# A minibinder against Roseburia Prp

The target is Prp, a ribosomal processing cysteine protease from an unclassified Roseburia. Its site is mostly helical, with hydrophobic side chains bordered by glutamates and lysines.

Target sequence: MLKVRVREEENLLEIKMEGHADYADAGKDIVCSACSILLFTLLEELQKQQATGKVKITVLEMEESGRCRMEITDWVKETEVVLETIFNGYKIIEKNFPKNISFVAKIGSCKKNKLI

Starting 94-residue minibinder: GKKSVLDQIAEAVGNPAKLAEILARAAEEGEDPEELGYYAFGASLVHLASKNPELRKAIEKEIEEAKDPKVRQAYRELKELYEKNGGKFPDEDQ

Modelled complex:
């Protein structure tokens, strides 16, 4: 199972992707590949927004295994809109492939920037 | 006339940076993030289908069997626009 985990705290959003969808063999796994494309799309937009001061990417870890972890801070409303869009993409994949992907979001303390 | 958000997304198939820009702008202009999520997923599927004939067959089988009809609609609309814009799918003989 591919696990997409989002943890939101007051000044921190952590996004993790780990595991395998196990939908099909590598190179034929449409679930794993679609999840990866959503992640790269999010990362491209976050990097663009960081360049204009709308967000800070404080951690970005990308492994050959496919494990990814990122942490962001100081996001603005434009960042939240993109995040919500991408997270809805993962929720849609989970709805259609519930044995292959799990999307879970946890809210810690959200007094400043509540996303979830 | 004016390009729709869906036309713009179809042009960005295979280009994550452009797709991200279009999704962000559309959301800022008031498009529903849930609807945009369907388009983002649909675009990823069209991109994958454009890269590999075996992936295309698997994707199109799953689309016909999808429990969520909005997934099917998003994929079909984006595929049609991708082809209209000159997008190609590899031959089965390659």
């Amino acid at each position: 199972m591919l696990k997409v985990r989002v943890r939101e705290e007051e000044n921190l959003l952590e996004i993790k992707m780990e595991g395998h969808a196990d939908y099909a063999d590598a190179g034929k796994d449409i679930v794993c590949s679609a999840c990866s494309i959503l992640l790269f799309t999010l990362l491209e937009e976050l990097q663009k927004q960081q360049a204009t001061g709308k967000v800070k990417i404080t951690v970005l870890e990308m492994e050959e295994s496919g494990r990814c972890r990122m942490e962001i801070t100081d996001w603005v409303k434009e960042t939240e809109v993109v995040l919500e869009t991408i997270f809805n993409g993962y929720k849609i994949i989970e709805k259609n492939f519930p044995k292959n992907i799990s999307f879970v979001a946890k809210i810690g303390s959200c007094k400043k920037n509540k996303l979830i | 006339g004016k390009k729709s958000v869906l036309d713009q997304i179809a042009e960005a198939v295979g280009n994550p940076a452009k797709l991200a820009e279009i999704l962000a702008r559309a959301a800022e202009e008031g498009e529903d993030p849930e609807e945009l999520g369907y388009y983002a997923f649909g675009a990823s599927l069209v991109h994958l289908a454009s890269k590999n004939p075996e992936l295309r067959k698997a994707i199109e089988k799953e689309i016909e069997e999808a429990k969520d009809p909005k997934v099917r609609q998003a994929y079909r609309e984006l595929k049609e626009l991708y082809e209209k814009n000159g997008g190609k799918f590899p031959d089965e003989d390659q």

All structures and effects described here are computed, and none has been confirmed by experiment. Each mutant is built from, and compared with, the current lead, which at first is the starting design.

## Helices 2, 3 and 4

What happens when p.Leu36Trp + p.Glu54Ala changes the binder's helices 3 and 4? The mutant is predicted to bind far worse, with no reliable placement on the target. Leu36 only grazes the target's Thr85, while Glu54 forms a salt bridge with its Lys28. Added bulk, the lost charge pair or both could be responsible.

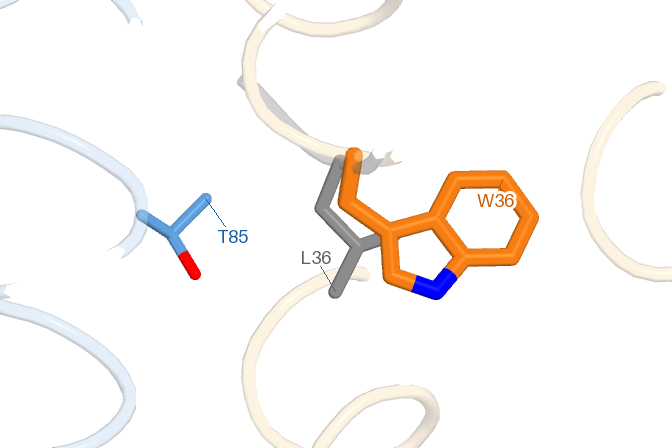
The p.Leu36Trp replacement near Thr85, with the old side chain gray, the new one orange and the target's residues blue. Throughout, dashed lines are the polar contacts of just the one model drawn; the discussion ignores those that don't recur across predictions.

Does a larger aromatic ring, p.Phe41Trp, suit helix 3? It ranks far lower, and its position on the target is uncertain. Phe41 rests against the target's Ala34, Ile92 and Ile93, a hydrophobic patch that probably fits a phenyl ring more closely than tryptophan's larger indole.

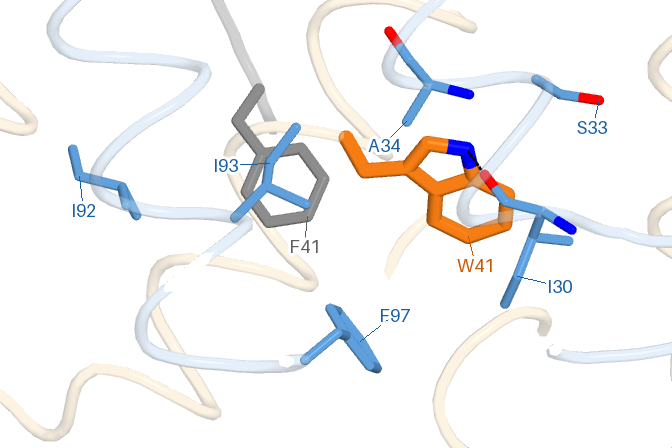
The p.Phe41Trp replacement among the target's Ile30, Ser33, Ala34, Ile92, Ile93 and Phe97.

How about exchanging prolines in helices 2 and 3, with p.Pro16Ala + p.Pro33Ile? This comes out far behind in the prediction, without a dependable complex. Pro16 brushes the target's Thr41 and Glu44; Pro33 lies against Glu84 and hydrogen-bonds through its backbone to Asn88. Proline restricts backbone shape, so either replacement might disturb how a helix meets the site.

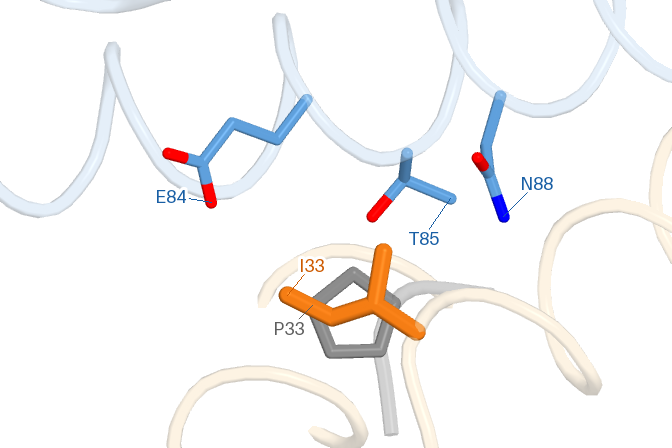
The p.Pro33Ile replacement beside the target's Glu84, Thr85 and Asn88.

Can helix 4 take p.Leu55Thr? The replacement is predicted to be very damaging, leaving no trustworthy arrangement of the chains. Leu55 leans on the target's Lys28, whose long hydrocarbon stem can partner a nonpolar side chain. Threonine is shorter, more polar and less suited to helices, any of which may matter.

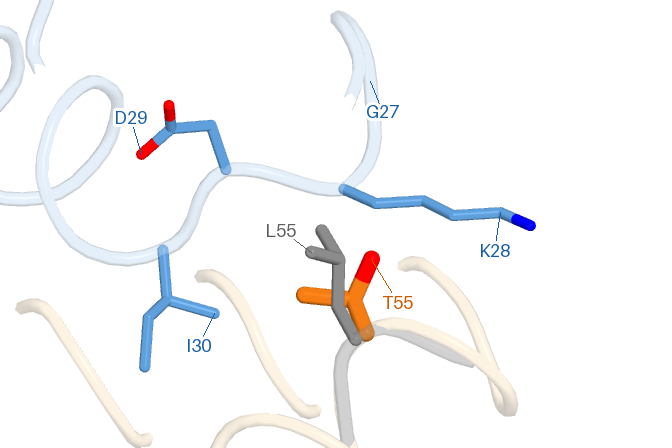
The p.Leu55Thr variant laid onto the earlier design's pose, near the target's Gly27, Lys28, Asp29 and Ile30.

## The edges of the interface

What does p.Asn52Ser do in the loop before helix 4? It is predicted to bind better and becomes the current lead. Asn52 only skims the target's Gly27, and Ser52 makes no lasting contact with the target, so the contacts do not explain the gain.

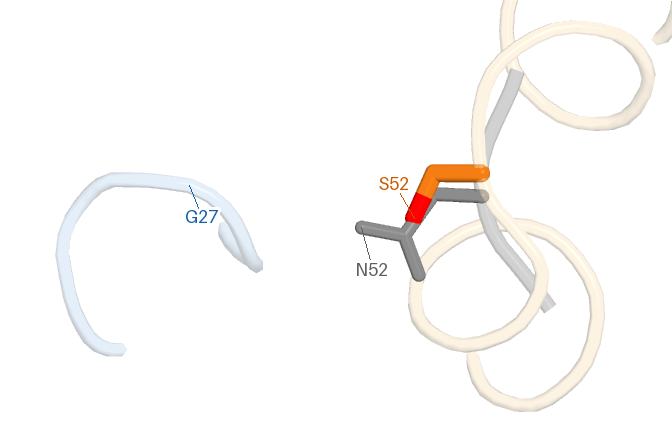
The p.Asn52Ser replacement near the target's Gly27.

And removing a charge from helix 2, with p.Glu28Met? This mutant ranks far higher and takes over as the current lead. The binder's Glu28 sits against the target's Glu78, bringing like charges together. Met28 instead nestles against Lys77, Glu78 and Val81. The likely benefit is both relief from repulsion and a flexible, nonpolar side chain that covers more of the site.

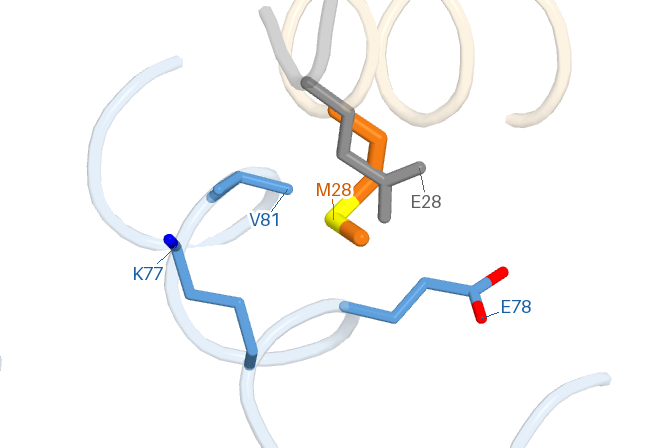
The p.Glu28Met replacement against the target's Lys77, Glu78 and Val81.

## The helix faces and a flanking loop

Is p.Gly37Ser acceptable in helix 3? It comes out far behind in the prediction, with no clear binding arrangement. Gly37 makes light contact with the target's Thr85, Asn88, Gly89 and Ile92. Glycine lets helices approach closely, and even serine may take up too much space here.

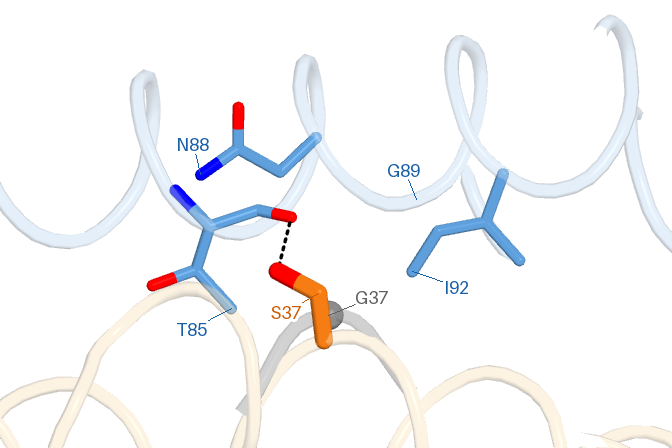
The p.Gly37Ser replacement facing the target's Thr85, Asn88, Gly89 and Ile92.

What if p.Ala20Asp + p.Asp68Leu adds a charge to helix 2 and removes one from a loop? The pair is predicted to bind much worse and cannot be placed reliably. Ala20 rests on the target's Thr41 and Glu45, where aspartate could meet repulsion. Asp68 touches the target's Lys95 and forms a salt bridge that leucine cannot make. Either replacement could account for the loss.

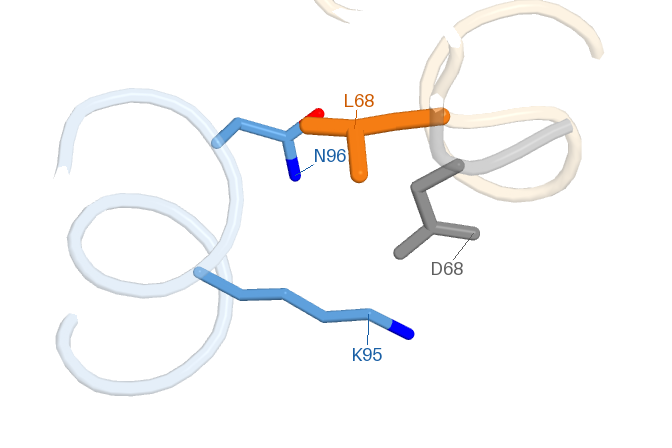
The p.Asp68Leu replacement laid onto the earlier design's pose, near the target's Lys95 and Asn96.

How does trimming helices 2 and 3 with p.Ala20Gly + p.Ser44Ala fare? The combination is predicted to be advantageous and is carried forward. Gly20 only lightly meets the target's Thr41, Glu45 and Val82, while Ala44 keeps serine's contacts with Ala34 and Ile37, without a hydroxyl in those nonpolar surroundings. Elsewhere, the binder's Pro16 gains contact with the target's Phe40, and its Glu21 gains a backbone hydrogen bond to Glu45. The binder may settle closer, but neither replacement can be credited alone.

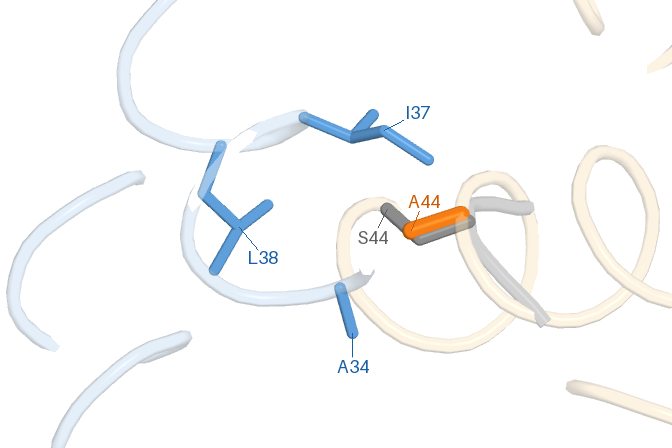
The p.Ser44Ala replacement beside the target's Ala34, Ile37 and Leu38.

## The polar rim

Does adding a hydroxyl to helix 2, with p.Ala17Ser, matter? It ranks about the same, so the current lead stays. Ser17 keeps alanine's contact with the target's Glu44 and its backbone hydrogen bond to Lys48, and adds a further hydrogen bond to that lysine. Such a bond may merely replace one with water.

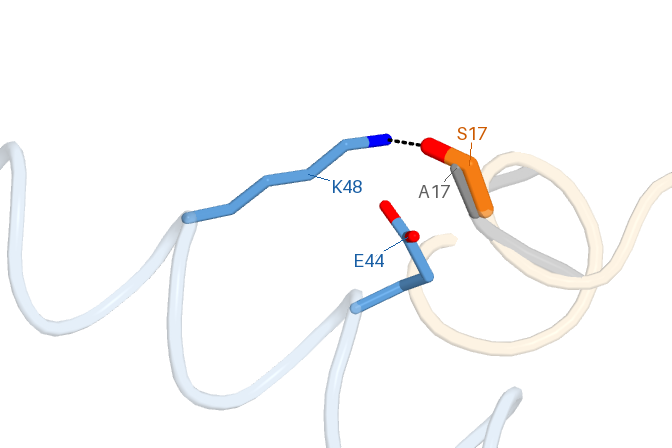
The p.Ala17Ser replacement beside the target's Glu44 and Lys48.

What comes of p.Ala58Glu in helix 4? It is predicted to be tolerated, with no real gain, and is not kept. Ala58 grazes the target's Tyr23 and Ile30, whereas Glu58 lies against Tyr23 and hydrogen-bonds to it. The cost of taking a charged group partly out of water may offset the new contact.

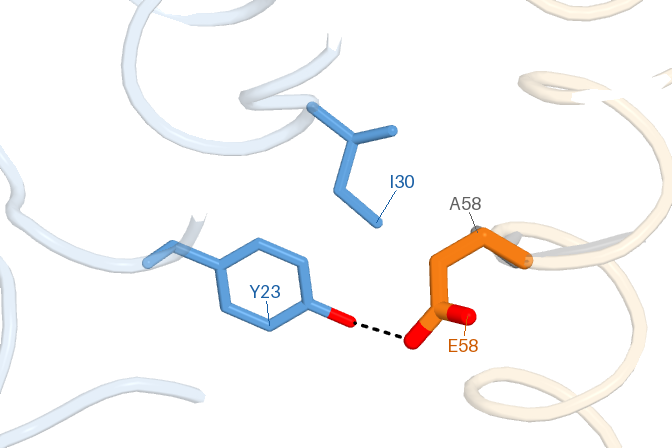
The p.Ala58Glu replacement near the target's Tyr23 and Ile30.

And bringing in arginines, with p.Glu21Arg + p.Ala58Arg? The mutant comes out about level in the prediction, leaving the current lead in place. Arg21 retains the backbone hydrogen bond to the target's Glu45 and trades glutamate's salt bridge with Lys48 for bridges with Glu45 and Glu78, but approaches the like-charged Lys54. Arg58, like alanine, makes only glancing contacts, now with Tyr23, Ala24, Lys28 and Ile30. Gains and losses may cancel.

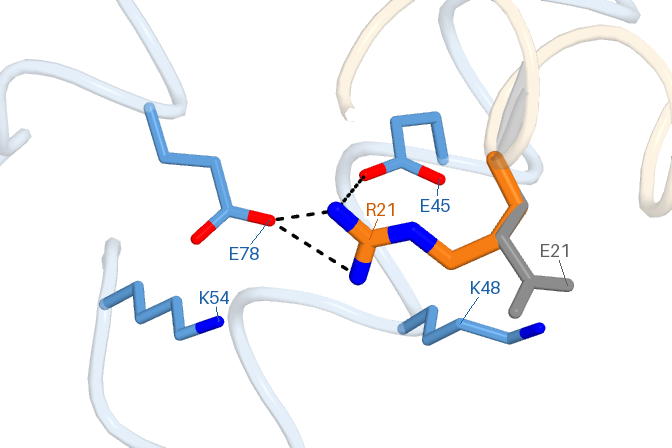
The p.Glu21Arg replacement among the target's Glu45, Lys48, Lys54 and Glu78.

## Along helices 2 and 3

What follows from p.Gly20Ala + p.Ala44Leu? The mutant ranks far lower and has no dependable position on the target. Gly20 skims the target's Thr41, Glu45 and Val82, and Ala44 fits against Ala34 and Ile37. Because earlier leads accommodate Ala20, the likelier cause is leucine crowding a space that holds serine or alanine.

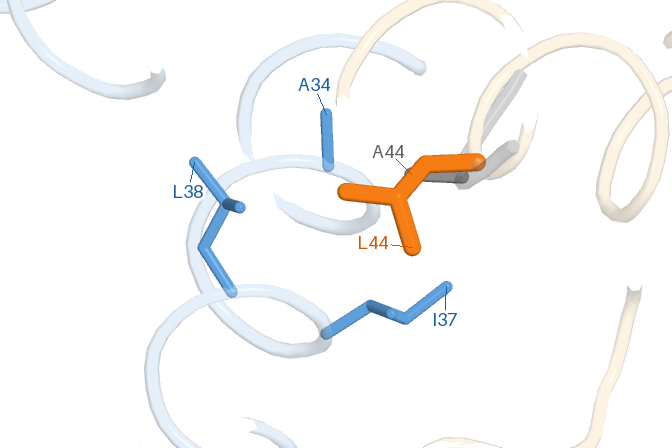
The p.Ala44Leu replacement beside the target's Ala34, Ile37 and Leu38.

How does helix 2 respond to the aromatic replacement p.Glu21Tyr? Predicted binding is essentially unchanged, and the current lead stands. Tyr21 rests against the target's Lys48 in place of glutamate's salt bridge, and the backbone hydrogen bond to Glu45 persists. With glutamate, arginine and tyrosine all accommodated, this position appears to need no particular charge.

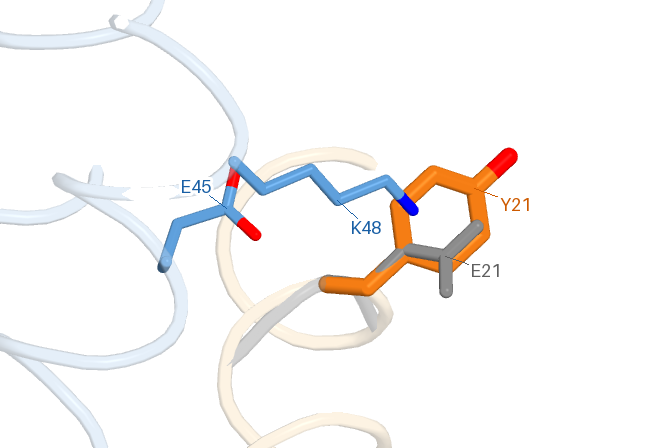
The p.Glu21Tyr replacement beside the target's Glu45 and Lys48.

Would a long polar side chain, p.Gly37Gln, suit helix 3? It is predicted to be strongly damaging, and the complex becomes uncertain. Gly37 faces the target's helix around Thr85, Asn88, Gly89 and Ile92. That both serine and glutamine fare badly suggests there is little room for a side chain.

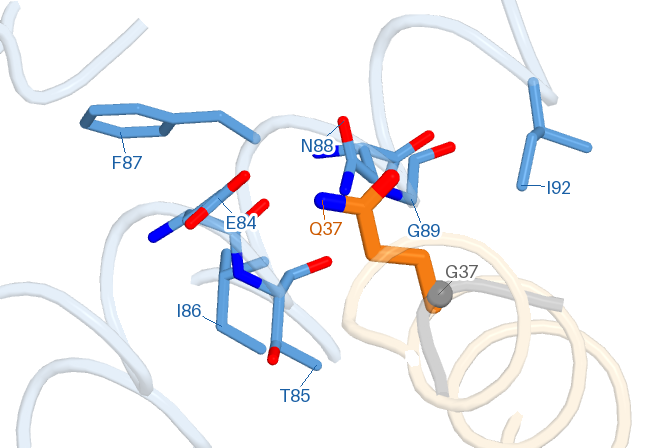
The p.Gly37Gln variant laid onto the earlier design's pose, facing the target's Glu84 through Gly89 and Ile92.

What about p.Ala17Gln + p.Ala27Thr, both in helix 2? This mutant is predicted to bind far worse. Gln17 still meets the target's Glu44 but loses the backbone hydrogen bond to Lys48 that alanine and serine make. Thr27 keeps alanine's contact with Val81 and adds a hydrogen bond to Thr85, while the binder's Glu62 gains contact with the target's Ile30. The larger side chains may shift the helix, though their separate effects are unknown.

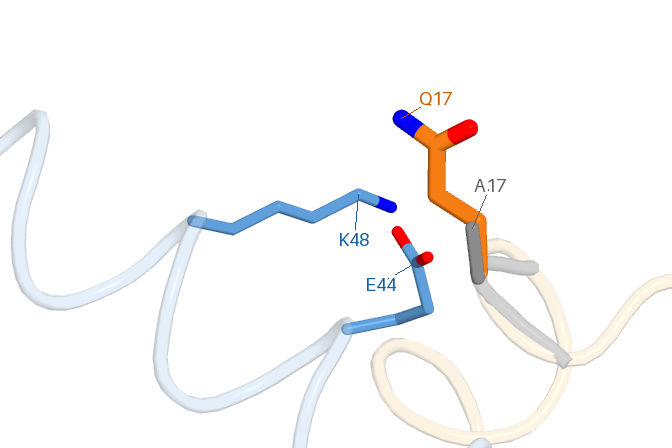
The p.Ala17Gln replacement beside the target's Glu44 and Lys48.

## The whole interface

The best design carries p.Ala20Gly + p.Glu28Met + p.Ser44Ala + p.Asn52Ser. It ranks far higher than the start, with a confidently predicted interface.

Final sequence: GKKSVLDQIAEAVGNPAKLGEILARAAMEGEDPEELGYYAFGAALVHLASKSPELRKAIEKEIEEAKDPKVRQAYRELKELYEKNGGKFPDEDQ

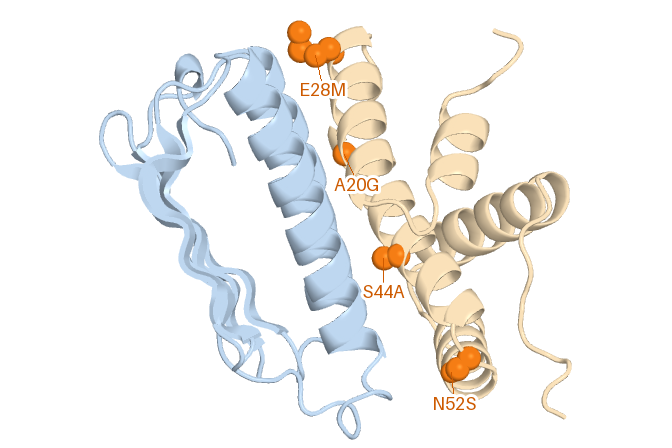
The whole final complex, with the target pale blue, the binder pale orange and the side chains that differ from the start as orange spheres.

The predictions favor a closely fitted nonpolar core. The binder's Phe41 sits against the target's Ala34, Ile92 and Ile93, supported by Tyr38 on Ile92 and by His47 and Leu48 on Ile37. At the edges, they favor leucine at binder position 55, against the target's Lys28, and methionine at position 28, beside Glu78 and Val81. They also favor small residues where the helices meet: glycine at binder position 37, and Gly20 together with Ala44.

At the rim, the binder's Glu62 hydrogen-bonds to the target's Tyr23, and its Asp68 pairs with Lys95, though neither is tested alone. Positions 21 and 58 accept varied side chains, and extra polar contacts at the rim bring no predicted gain. The predictions argue against added bulk at binder positions 37, 41 and 44, threonine at 55, and a negative charge at 28 facing the target's Glu78.